# Editing a nanobody against an HNH domain-containing protein

A protein surface that mixes positive charges with exposed nonpolar side chains poses an awkward chemical problem. A binder must cover the nonpolar groups without stripping water from nearby charges that it cannot pair. The site considered here, on an HNH domain-containing protein from Oxalobacteraceae, had this mixed character. All structures and binding effects described below were predicted by computation, not measured.

Target sequence, possibly one domain of the full protein: MPNTLKRFRASAFLRQHGRCIYCDKPMWLSGLVLFADEQNLTVKQARHRQCTAEHLCARKNGGNDTSANIAAACLFCNLRRHQRKAELTPEQFRVHVRTRMARGRWHL

Starting nanobody: QLQLVESGGGLVQAGGSMRLSCAASGTSSILVAGWHRQAPGKQRELVAKIDDEETEYDDSVKGRFTISRDNTKNTVYLQMNSLKVEDTAVYYCAAVFDSPIRRLYWGQGTQVTVSS

This is the structural model for those sequences.
């Protein structure tokens, strides 16, 4: 990941209180094992909480690496949003995530 | 052990100035730091942020507040000028350090009260 993108990720992480823009769960930048212990998670579960640079508009849809287009999202939410054939807006995806979380069907 | 210790808060008249300090214990340098504030009944919000390259400010404080850092003292400052009653809040320092464990660290908070 480019240093500029790492900087925007860290800035978003701080702005978001260390929480994912979609699922609102705590994330980690480094220190997987310590994070897992702190959150009472398995290592596999904690890996899903890795903080990523989230493109609000994906690069394939014309999004760029600017501060305005970069938020912080956990690895699980980031991968699930960007694996979709058609991109949901950040707001649509947030609703999707929260609905699935309410039924216990998100972070596995 | 890494800790953030805030100081400089208190009571000030509207139109006045105040400087907050946030000193990091330990030897790790600050990668990114910010000041957040929480007014009664409101969510904690980012007021100002600084890293190696840039500063960023909430629109409500632009031109009045200045965030700065002294890397030799591992300290971050918030200079607050032209204070308004609506600036009354608990101010929290937050930082991510350049360390093997990069997590968000918070200070204890310092009360700033602006009287008219």
């Amino acid at each position: 990941m480019p240093n500029t993108l790492k900087r925007f990720r860290a800035s978003a992480f701080l702005r978001q209180h260390g929480r994912c823009i979609y699922c609102d769960k705590p994330m980690w930048l480094s220190g997987l094992v310590l994070f897992a212990d702190e959150q009472n998670l398995t290592v596999k579960q904690a890996r899903h909480r890795q903080c990523t640079a989230e493109h609000l508009c994906a690069r394939k849809n014309g999004g760029n690496d600017t501060s305005a287009n970069i938020a912080a999202a956990c690895l699980f939410c980031n991968l699930r949003r960007h694996q979709r054939k058609a991109e949901l807006t950040p707001e649509q995806f947030r609703v999707h995530v929260r609905t699935r979380m309410a039924r216990g069907r998100w972070h596995l | 052990q890494l800790q953030l210790v805030e100081s400089g808060g208190g009571l000030v008249q509207a139109g006045g100035s105040m400087r907050l300090s946030c000193a990091a214990s330990g030897t790790s340098s600050i990668l990114v730091a910010g000041w957040h504030r929480q007014a009664p009944g409101k969510q904690r919000e980012l007021v100002a942020k600084i890293d190696d390259e840039e500063t960023e400010y909430d629109d409500s404080v632009k031109g009045r507040f200045t965030i700065s850092r002294d890397n030799t003292k591992n300290t971050v400052y918030l200079q607050m000028n032209s204070l308004k009653v609506e600036d009354t809040a608990v101010y929290y320092c937050a930082a991510v350090f350049d360390s093997p464990i990069r997590r968000l660290y918070w200070g204890q908070g310092t009360q700033v009260t602006v009287s008219s």

Residues were numbered sequentially along each chain, without an antibody numbering scheme. The target presented K6, R7, R9, A10, S11, F13, L14 and R15 on a helical stretch, with H17, G18, L29 and S30 in loops. The nanobody met this surface with its framework and its three variable loops, CDR1, CDR2 and CDR3.

A script chose the edits. Each design was compared with the parent sequence, meaning the best design up to that point, and edits were carried forward only where stated.

## Design 1: E54L

The CDR2 edit E54L was predicted to destabilize the complex. Binder E54 had formed a salt bridge with target R7, which leucine cannot do. Losing that charge pair was a plausible cause, although the variant could not be placed reliably on the target.

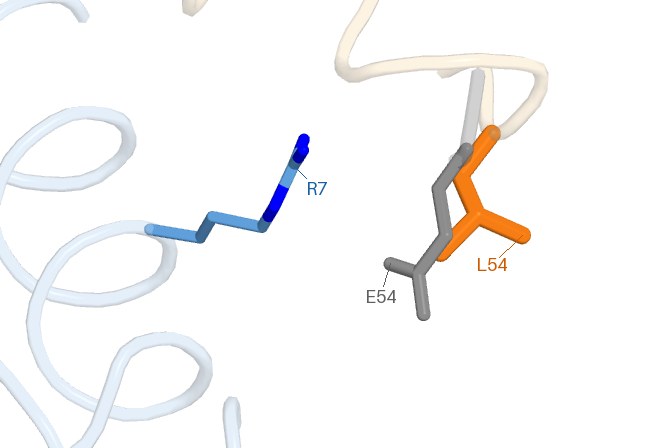
E54L is shown beside target R7, with the old side chain in gray, the new one in orange and the target in blue. These views use one predicted model apiece and draw its polar contacts as dashes; the text follows the consensus of the predictions, so the two can differ.

## Design 2: E54D

E54D left predicted stability about unchanged. Aspartate kept the negative charge that had paired with target R7, on a shorter side chain. The contrast with leucine suggested that charge mattered more than reach, but the modelled arrangement was too uncertain to show a surviving salt bridge.

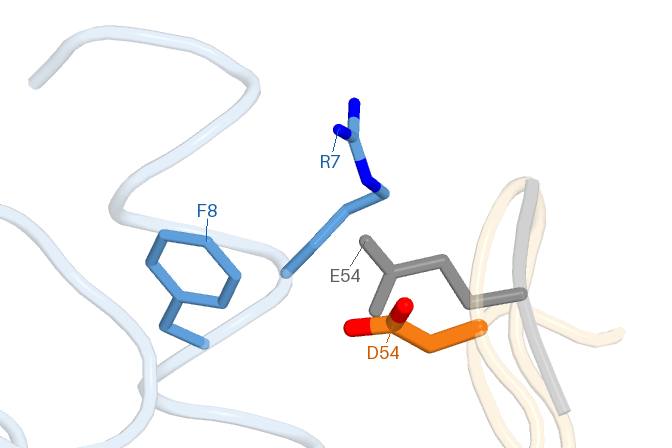
E54D is shown with target R7 and F8.

## Design 3: V96I

The calculation strongly favored V96I, in CDR3. Valine had rested against target F13 and L29, and isoleucine kept both while also reaching target A10. Nearby, binder A94 gained contact with target L14. The extra methyl group probably filled spare room on this nonpolar patch, burying more surface without burying a polar atom. This design became the parent sequence.

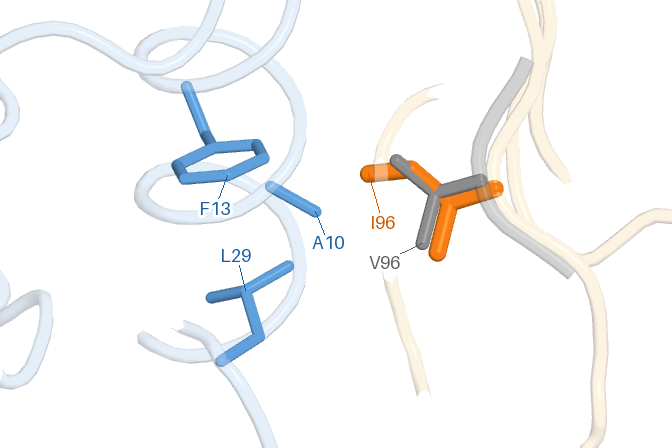
V96I is shown with target A10, F13 and L29.

## Design 4: R102L, R103I and L104S

Together, the CDR3 edits R102L, R103I and L104S were predicted to stabilize the complex. Binder L102 retained the arginine's contact with target L29 and its backbone hydrogen bond to target S30, and added packing against target K6. Binder I103 gave up a salt bridge to target E38 and only grazed target S30. Binder L104 had lain against target F13, L14 and H17, whereas serine just brushed target F13 and L29.

Elsewhere, binder L31, V32 and H36 gained contacts with target R7, S11 and H17, respectively. Binder E54 lost its salt bridge, and backbone hydrogen bonds from binder R44 to target H17 and binder P100 to target S30 disappeared. Removing two arginines may have eased repulsion from the basic site, but no edit could be credited alone. All three entered the parent sequence.

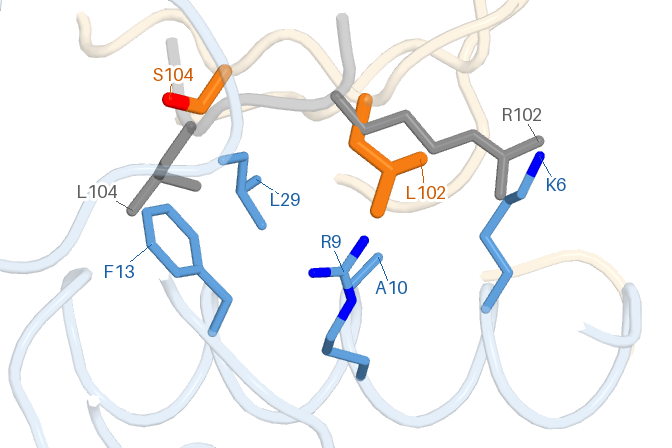
An overlay shows R102L and L104S with target K6, R9, A10, F13 and L29.

## Design 5: S28F and I101P

S28F in CDR1, combined with I101P in CDR3, was favored by the calculation. Binder position 28 had no persistent target contact before or after, and proline lay against target S30 just as isoleucine had in the parent sequence. The contacts therefore did not explain the gain. Proline restricts the backbone and might have steadied the loop, but its effect was not isolated. Both edits were carried forward.

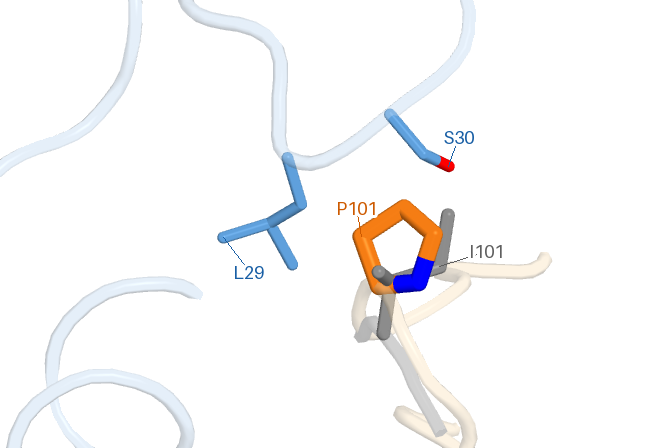
I101P is shown with target L29 and S30.

## Design 6: I103T

I103T was predicted to destabilize the complex severely. Binder I103 had made only glancing contact with target S30, yet with threonine no dependable binding arrangement emerged. So small a contact hardly accounted for the loss. Both side chains branch at the beta carbon, but threonine is smaller and more polar, so it may have supported the shape of CDR3 less well.

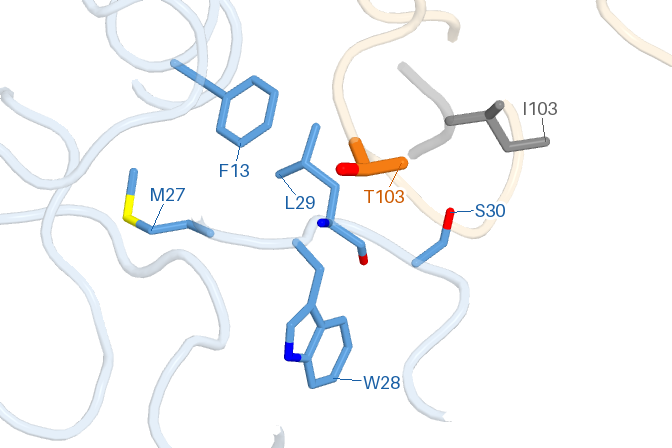
An overlay shows I103T with target F13, M27, W28, L29 and S30.

## Design 7: E54D, P101Y and L102I

The combination of E54D, P101Y and L102I was strongly disfavored by the calculation. In the parent sequence, binder E54 now hydrogen-bonded to target S67, whereas aspartate found no lasting partner. Binder Y101 made a backbone hydrogen bond to target S30 in place of proline's packing. Binder I102 held on to target L29 and S30 but lost target K6.

Binder D98 also lost a salt bridge with target K6, and binder E53 parted from target R7. A looser hold on this end of the helix may explain the result, though the edits' contributions could not be separated.

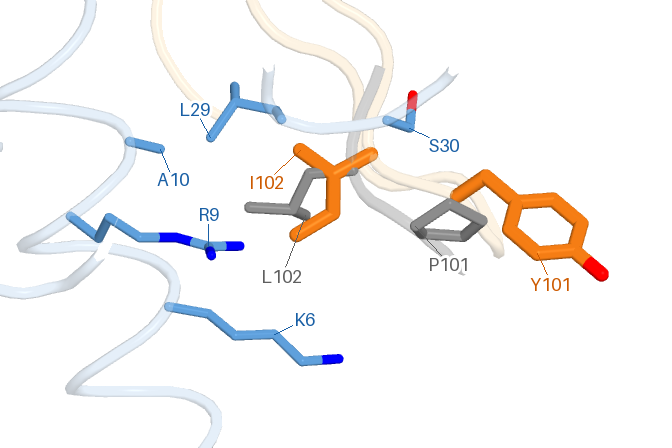
L102I and P101Y are shown with target K6, R9, A10, L29 and S30.

## Design 8: L31R, A33E and I103A

A large destabilization was predicted for L31R, A33E and I103A together. Binder L31 had packed against target R7 and A10, while binder A33 and I103 had lightly touched target L14 and S30, respectively. The variant's position on the target was unresolved. A positive charge near target R7, an acid near nonpolar target L14 and lost bulk in CDR3 were all possible liabilities.

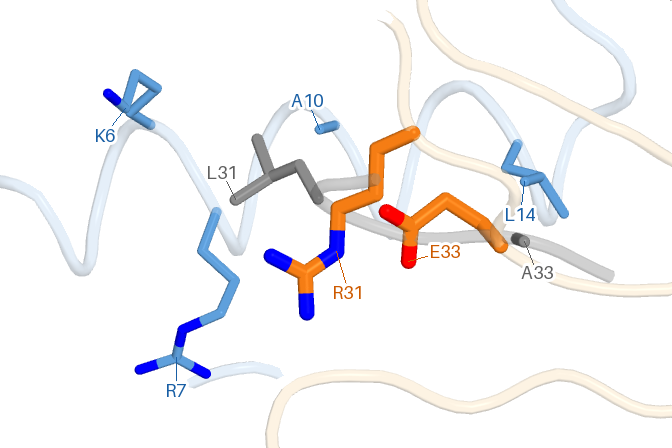
An overlay shows L31R and A33E with target K6, R7, A10 and L14.

## Design 9: L31F

The calculation was essentially indifferent to L31F. Phenylalanine preserved this CDR1 position's contacts with target R7 and A10 and extended to target K6. Lysine and arginine have hydrocarbon stems on which nonpolar groups can rest, which may explain why either side chain fitted. The added contact brought no clear predicted benefit, and leucine stayed.

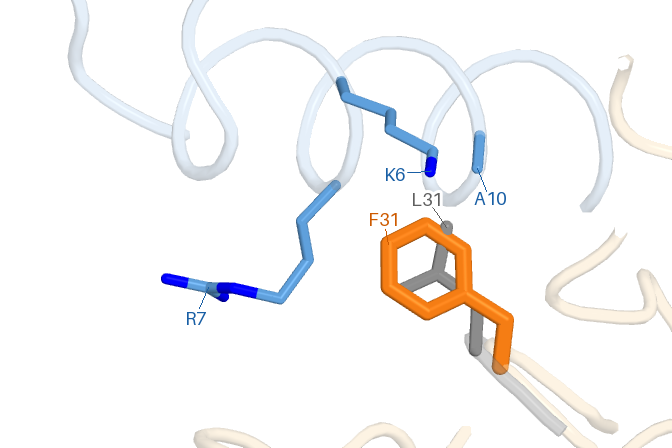
L31F is shown with target K6, R7 and A10.

## Design 10: K49Y, L102E and I103Q

K49Y, L102E and I103Q were jointly predicted to destabilize the complex greatly. Binder K49, in CDR2, had hydrogen-bonded to target S11 and packed against target S11, L14 and R15, despite sharing that arginine's charge. Binder L102 had covered target K6 and L29, with binder I103 skimming target S30. No trustworthy model of the new contacts was obtained. Any relief of repulsion was presumably outweighed by disturbing the lysine's contacts, making CDR3 more polar, or both.

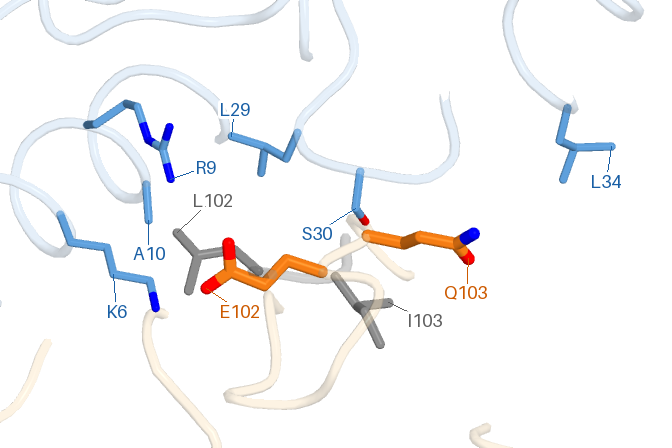
L102E and I103Q are shown with target K6, R9, A10, L29, S30 and L34.

## Design 11: V32F

The CDR1 edit V32F was heavily disfavored by the calculation. Valine had nestled against target A10, S11 and L14, and the phenylalanine variant had no well-defined placement. The ring was probably too large for a position so close to the helix, even though it was suitably nonpolar.

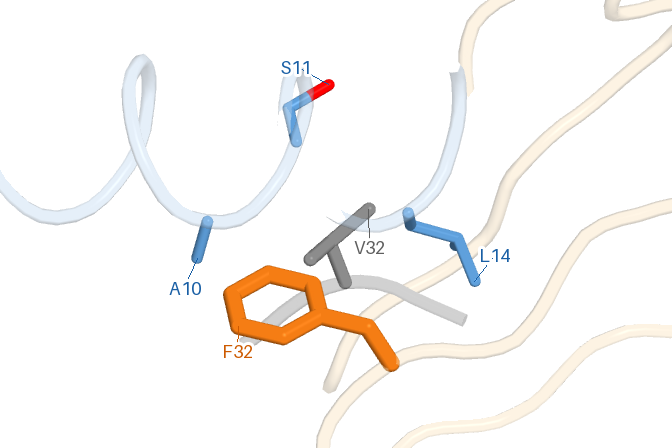
V32F is shown with target A10, S11 and L14.

## Design 12: K49V and S104W

Pairing K49V with S104W was predicted to destabilize the complex sharply. Valine maintained none of the lysine's contacts with target S11, L14 and R15. Binder S104 had sat at the edge of target F13 and L29, but tryptophan met target T99 instead, with the nanobody in a different pose. Either the shortened CDR2 side chain or the added CDR3 bulk could have prompted the shift.

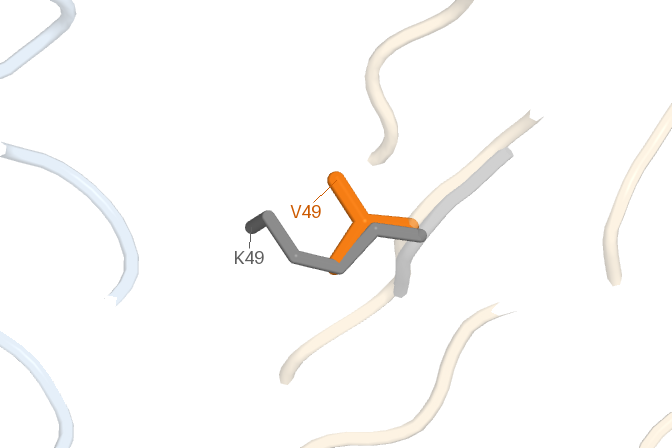
An overlay shows K49V, with no target residue near enough to be drawn.

## Design 13: L102E

On its own, L102E was strongly disfavored by the calculation. Glutamate kept the packing against target K6 and L29 and the backbone hydrogen bond to target S30. It even added a salt bridge to target R9, while binder L31 gained contact with target K6.

The contacts alone thus did not explain the loss. One reading was that removing water from a carboxylate beside target L29 cost more than the salt bridge returned, a common hazard when a charge is partly buried.

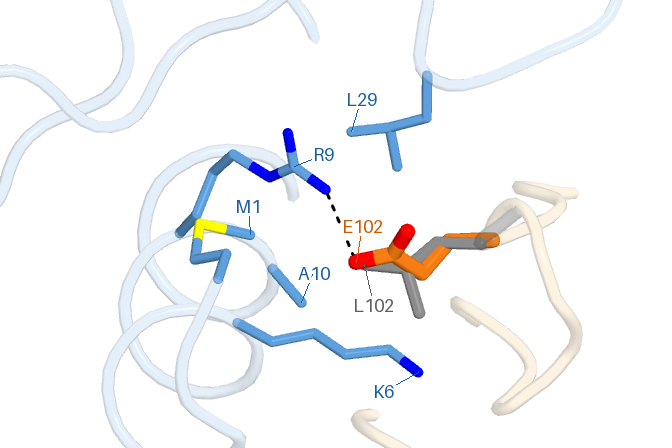
L102E is shown with target M1, K6, R9, A10 and L29.

## Design 14: V32I, G34D and D51I

The design carrying V32I, G34D and D51I was predicted to form a much less stable complex. Binder V32 had contacted target A10, S11 and L14, binder G34 had just reached target L14, and binder D51 had leaned on target R7. The new contacts could not be assigned with confidence. Crowding against the helix, a charge beside target L14, or the loss of an acid near target R7 might each have contributed.

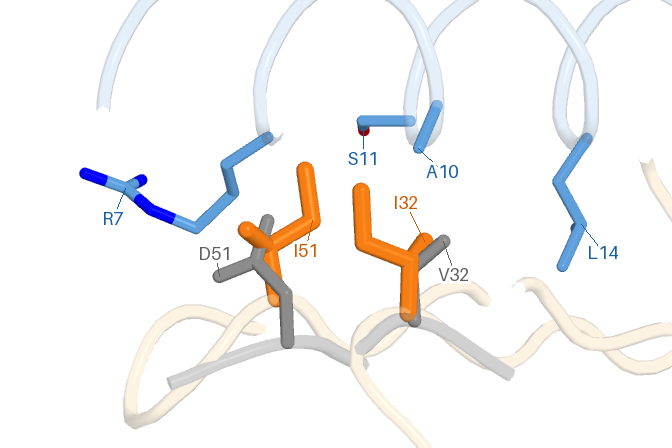
An overlay shows V32I and D51I with target R7, A10, S11 and L14.

## Design 15: L31N

The calculation disfavored L31N by a wide margin. Leucine had lain across target R7 and A10, and with asparagine the binding geometry became uncertain. Asparagine is close to leucine in size but carries a polar amide. Since the larger phenylalanine had been tolerated, this position appeared to need nonpolar character more than an exact shape.

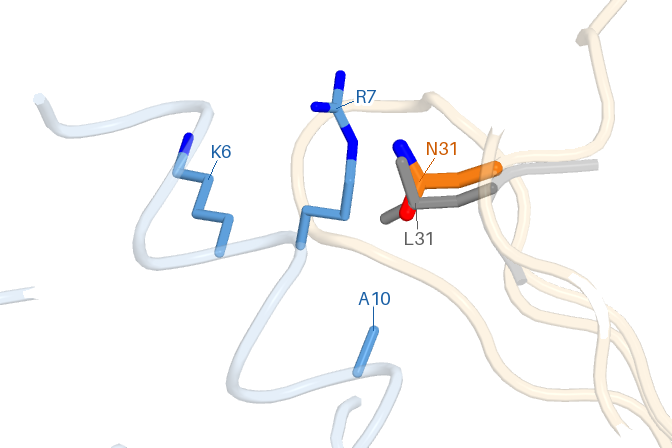
L31N is shown with target K6, R7 and A10.

## Design 16: E53R

Reversing a CDR2 charge with E53R had no appreciable effect on predicted stability. Glutamate had touched target R7 without forming a salt bridge, and arginine made no consistent target contact. The new side chain could probably remain in water, away from the target's positive charges. The parent sequence kept glutamate.

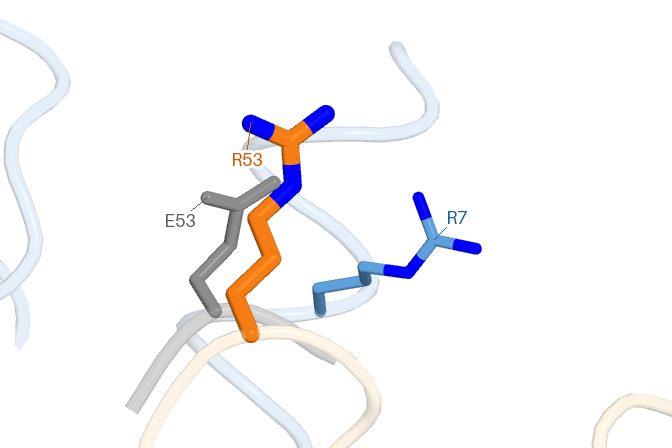
E53R is shown with target R7.

## Design 17: L31D, D51E and D98E

Taken together, L31D, D51E and D98E were predicted to be strongly destabilizing. Binder L31 had contacted target R7 and A10, binder D51 had met target R7, and binder D98 had paired with target K6. The variant yielded no reliable complex to inspect. As with asparagine, a polar side chain at binder position 31 was a likely problem, although lengthening the two acids may also have hurt.

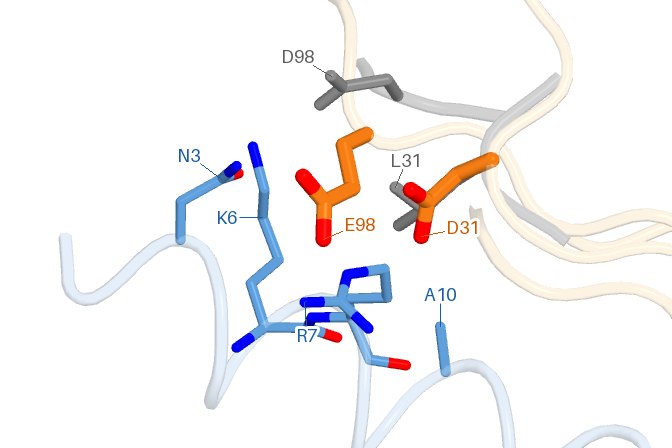
An overlay shows D98E and L31D with target N3, K6, R7 and A10.

## Design 18: P101L and I103V

P101L with I103V was disfavored by the calculation. Binder L101 replaced proline's packing against target S30 with a backbone hydrogen bond, and binder V103, like isoleucine, scarcely touched that serine. Binder L102 lost its own backbone hydrogen bond to target S30, and binder W106 lost contact with target G18. These changes suggested a shift in CDR3, which either edit could have caused.

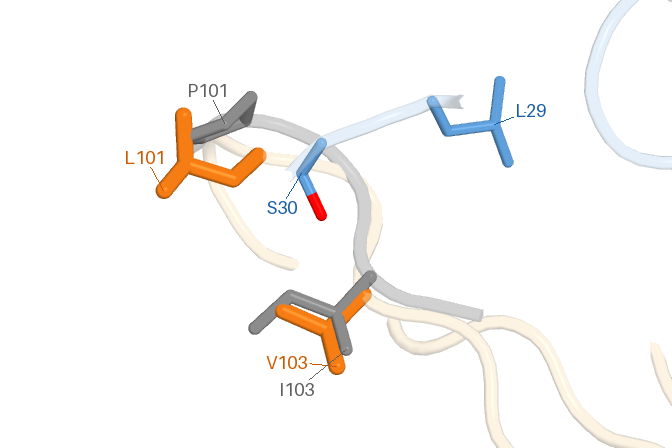
P101L and I103V are shown with target L29 and S30.

## The final sequence

Design 5 was the best overall, carrying S28F, V96I, I101P, R102L, R103I and L104S. The calculation strongly favored it over the starting nanobody, and its interface was predicted with confidence.

Final nanobody: QLQLVESGGGLVQAGGSMRLSCAASGTFSILVAGWHRQAPGKQRELVAKIDDEETEYDDSVKGRFTISRDNTKNTVYLQMNSLKVEDTAVYYCAAIFDSPPLISYWGQGTQVTVSS

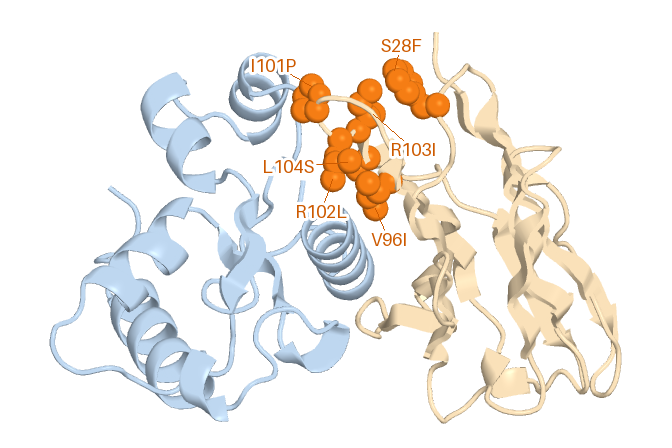
The whole final complex is shown with the target in pale blue, the binder in pale orange and the side chains that differ from the start as orange spheres.

## What this target wants from a binder

The predictions favored closely fitted nonpolar side chains over target A10, F13, L14 and L29. Isoleucine at binder position 96 gave the only gain traceable to a single edit. The calculation also preferred compact valine to phenylalanine at binder position 32, accepted leucine or phenylalanine at 31, and favored designs with leucine at 102. Binder I103 mattered despite its slight contact, while the evidence for binder F28, P101 and S104 came only from combined edits.

Around this center, the favored model paired binder D98 with target K6 and binder E56 with target R15. Hydrogen bonds joined binder K49, E54, H36 and R44 to target S11, S67, the L14 backbone and H17, respectively, and binder W106 covered target F13, H17 and G18. Most of these positions were never edited alone, so their individual importance remained uncertain. Binder position 53 tolerated either charge.

The predictions argued against polar or charged replacements at binder positions 31 and 102, a large ring at 32 and a small polar residue at 103. Although the site was rich in positive charge, they favored keeping acids around the rim and nonpolar packing at the center, even where an acid could have gained a salt bridge.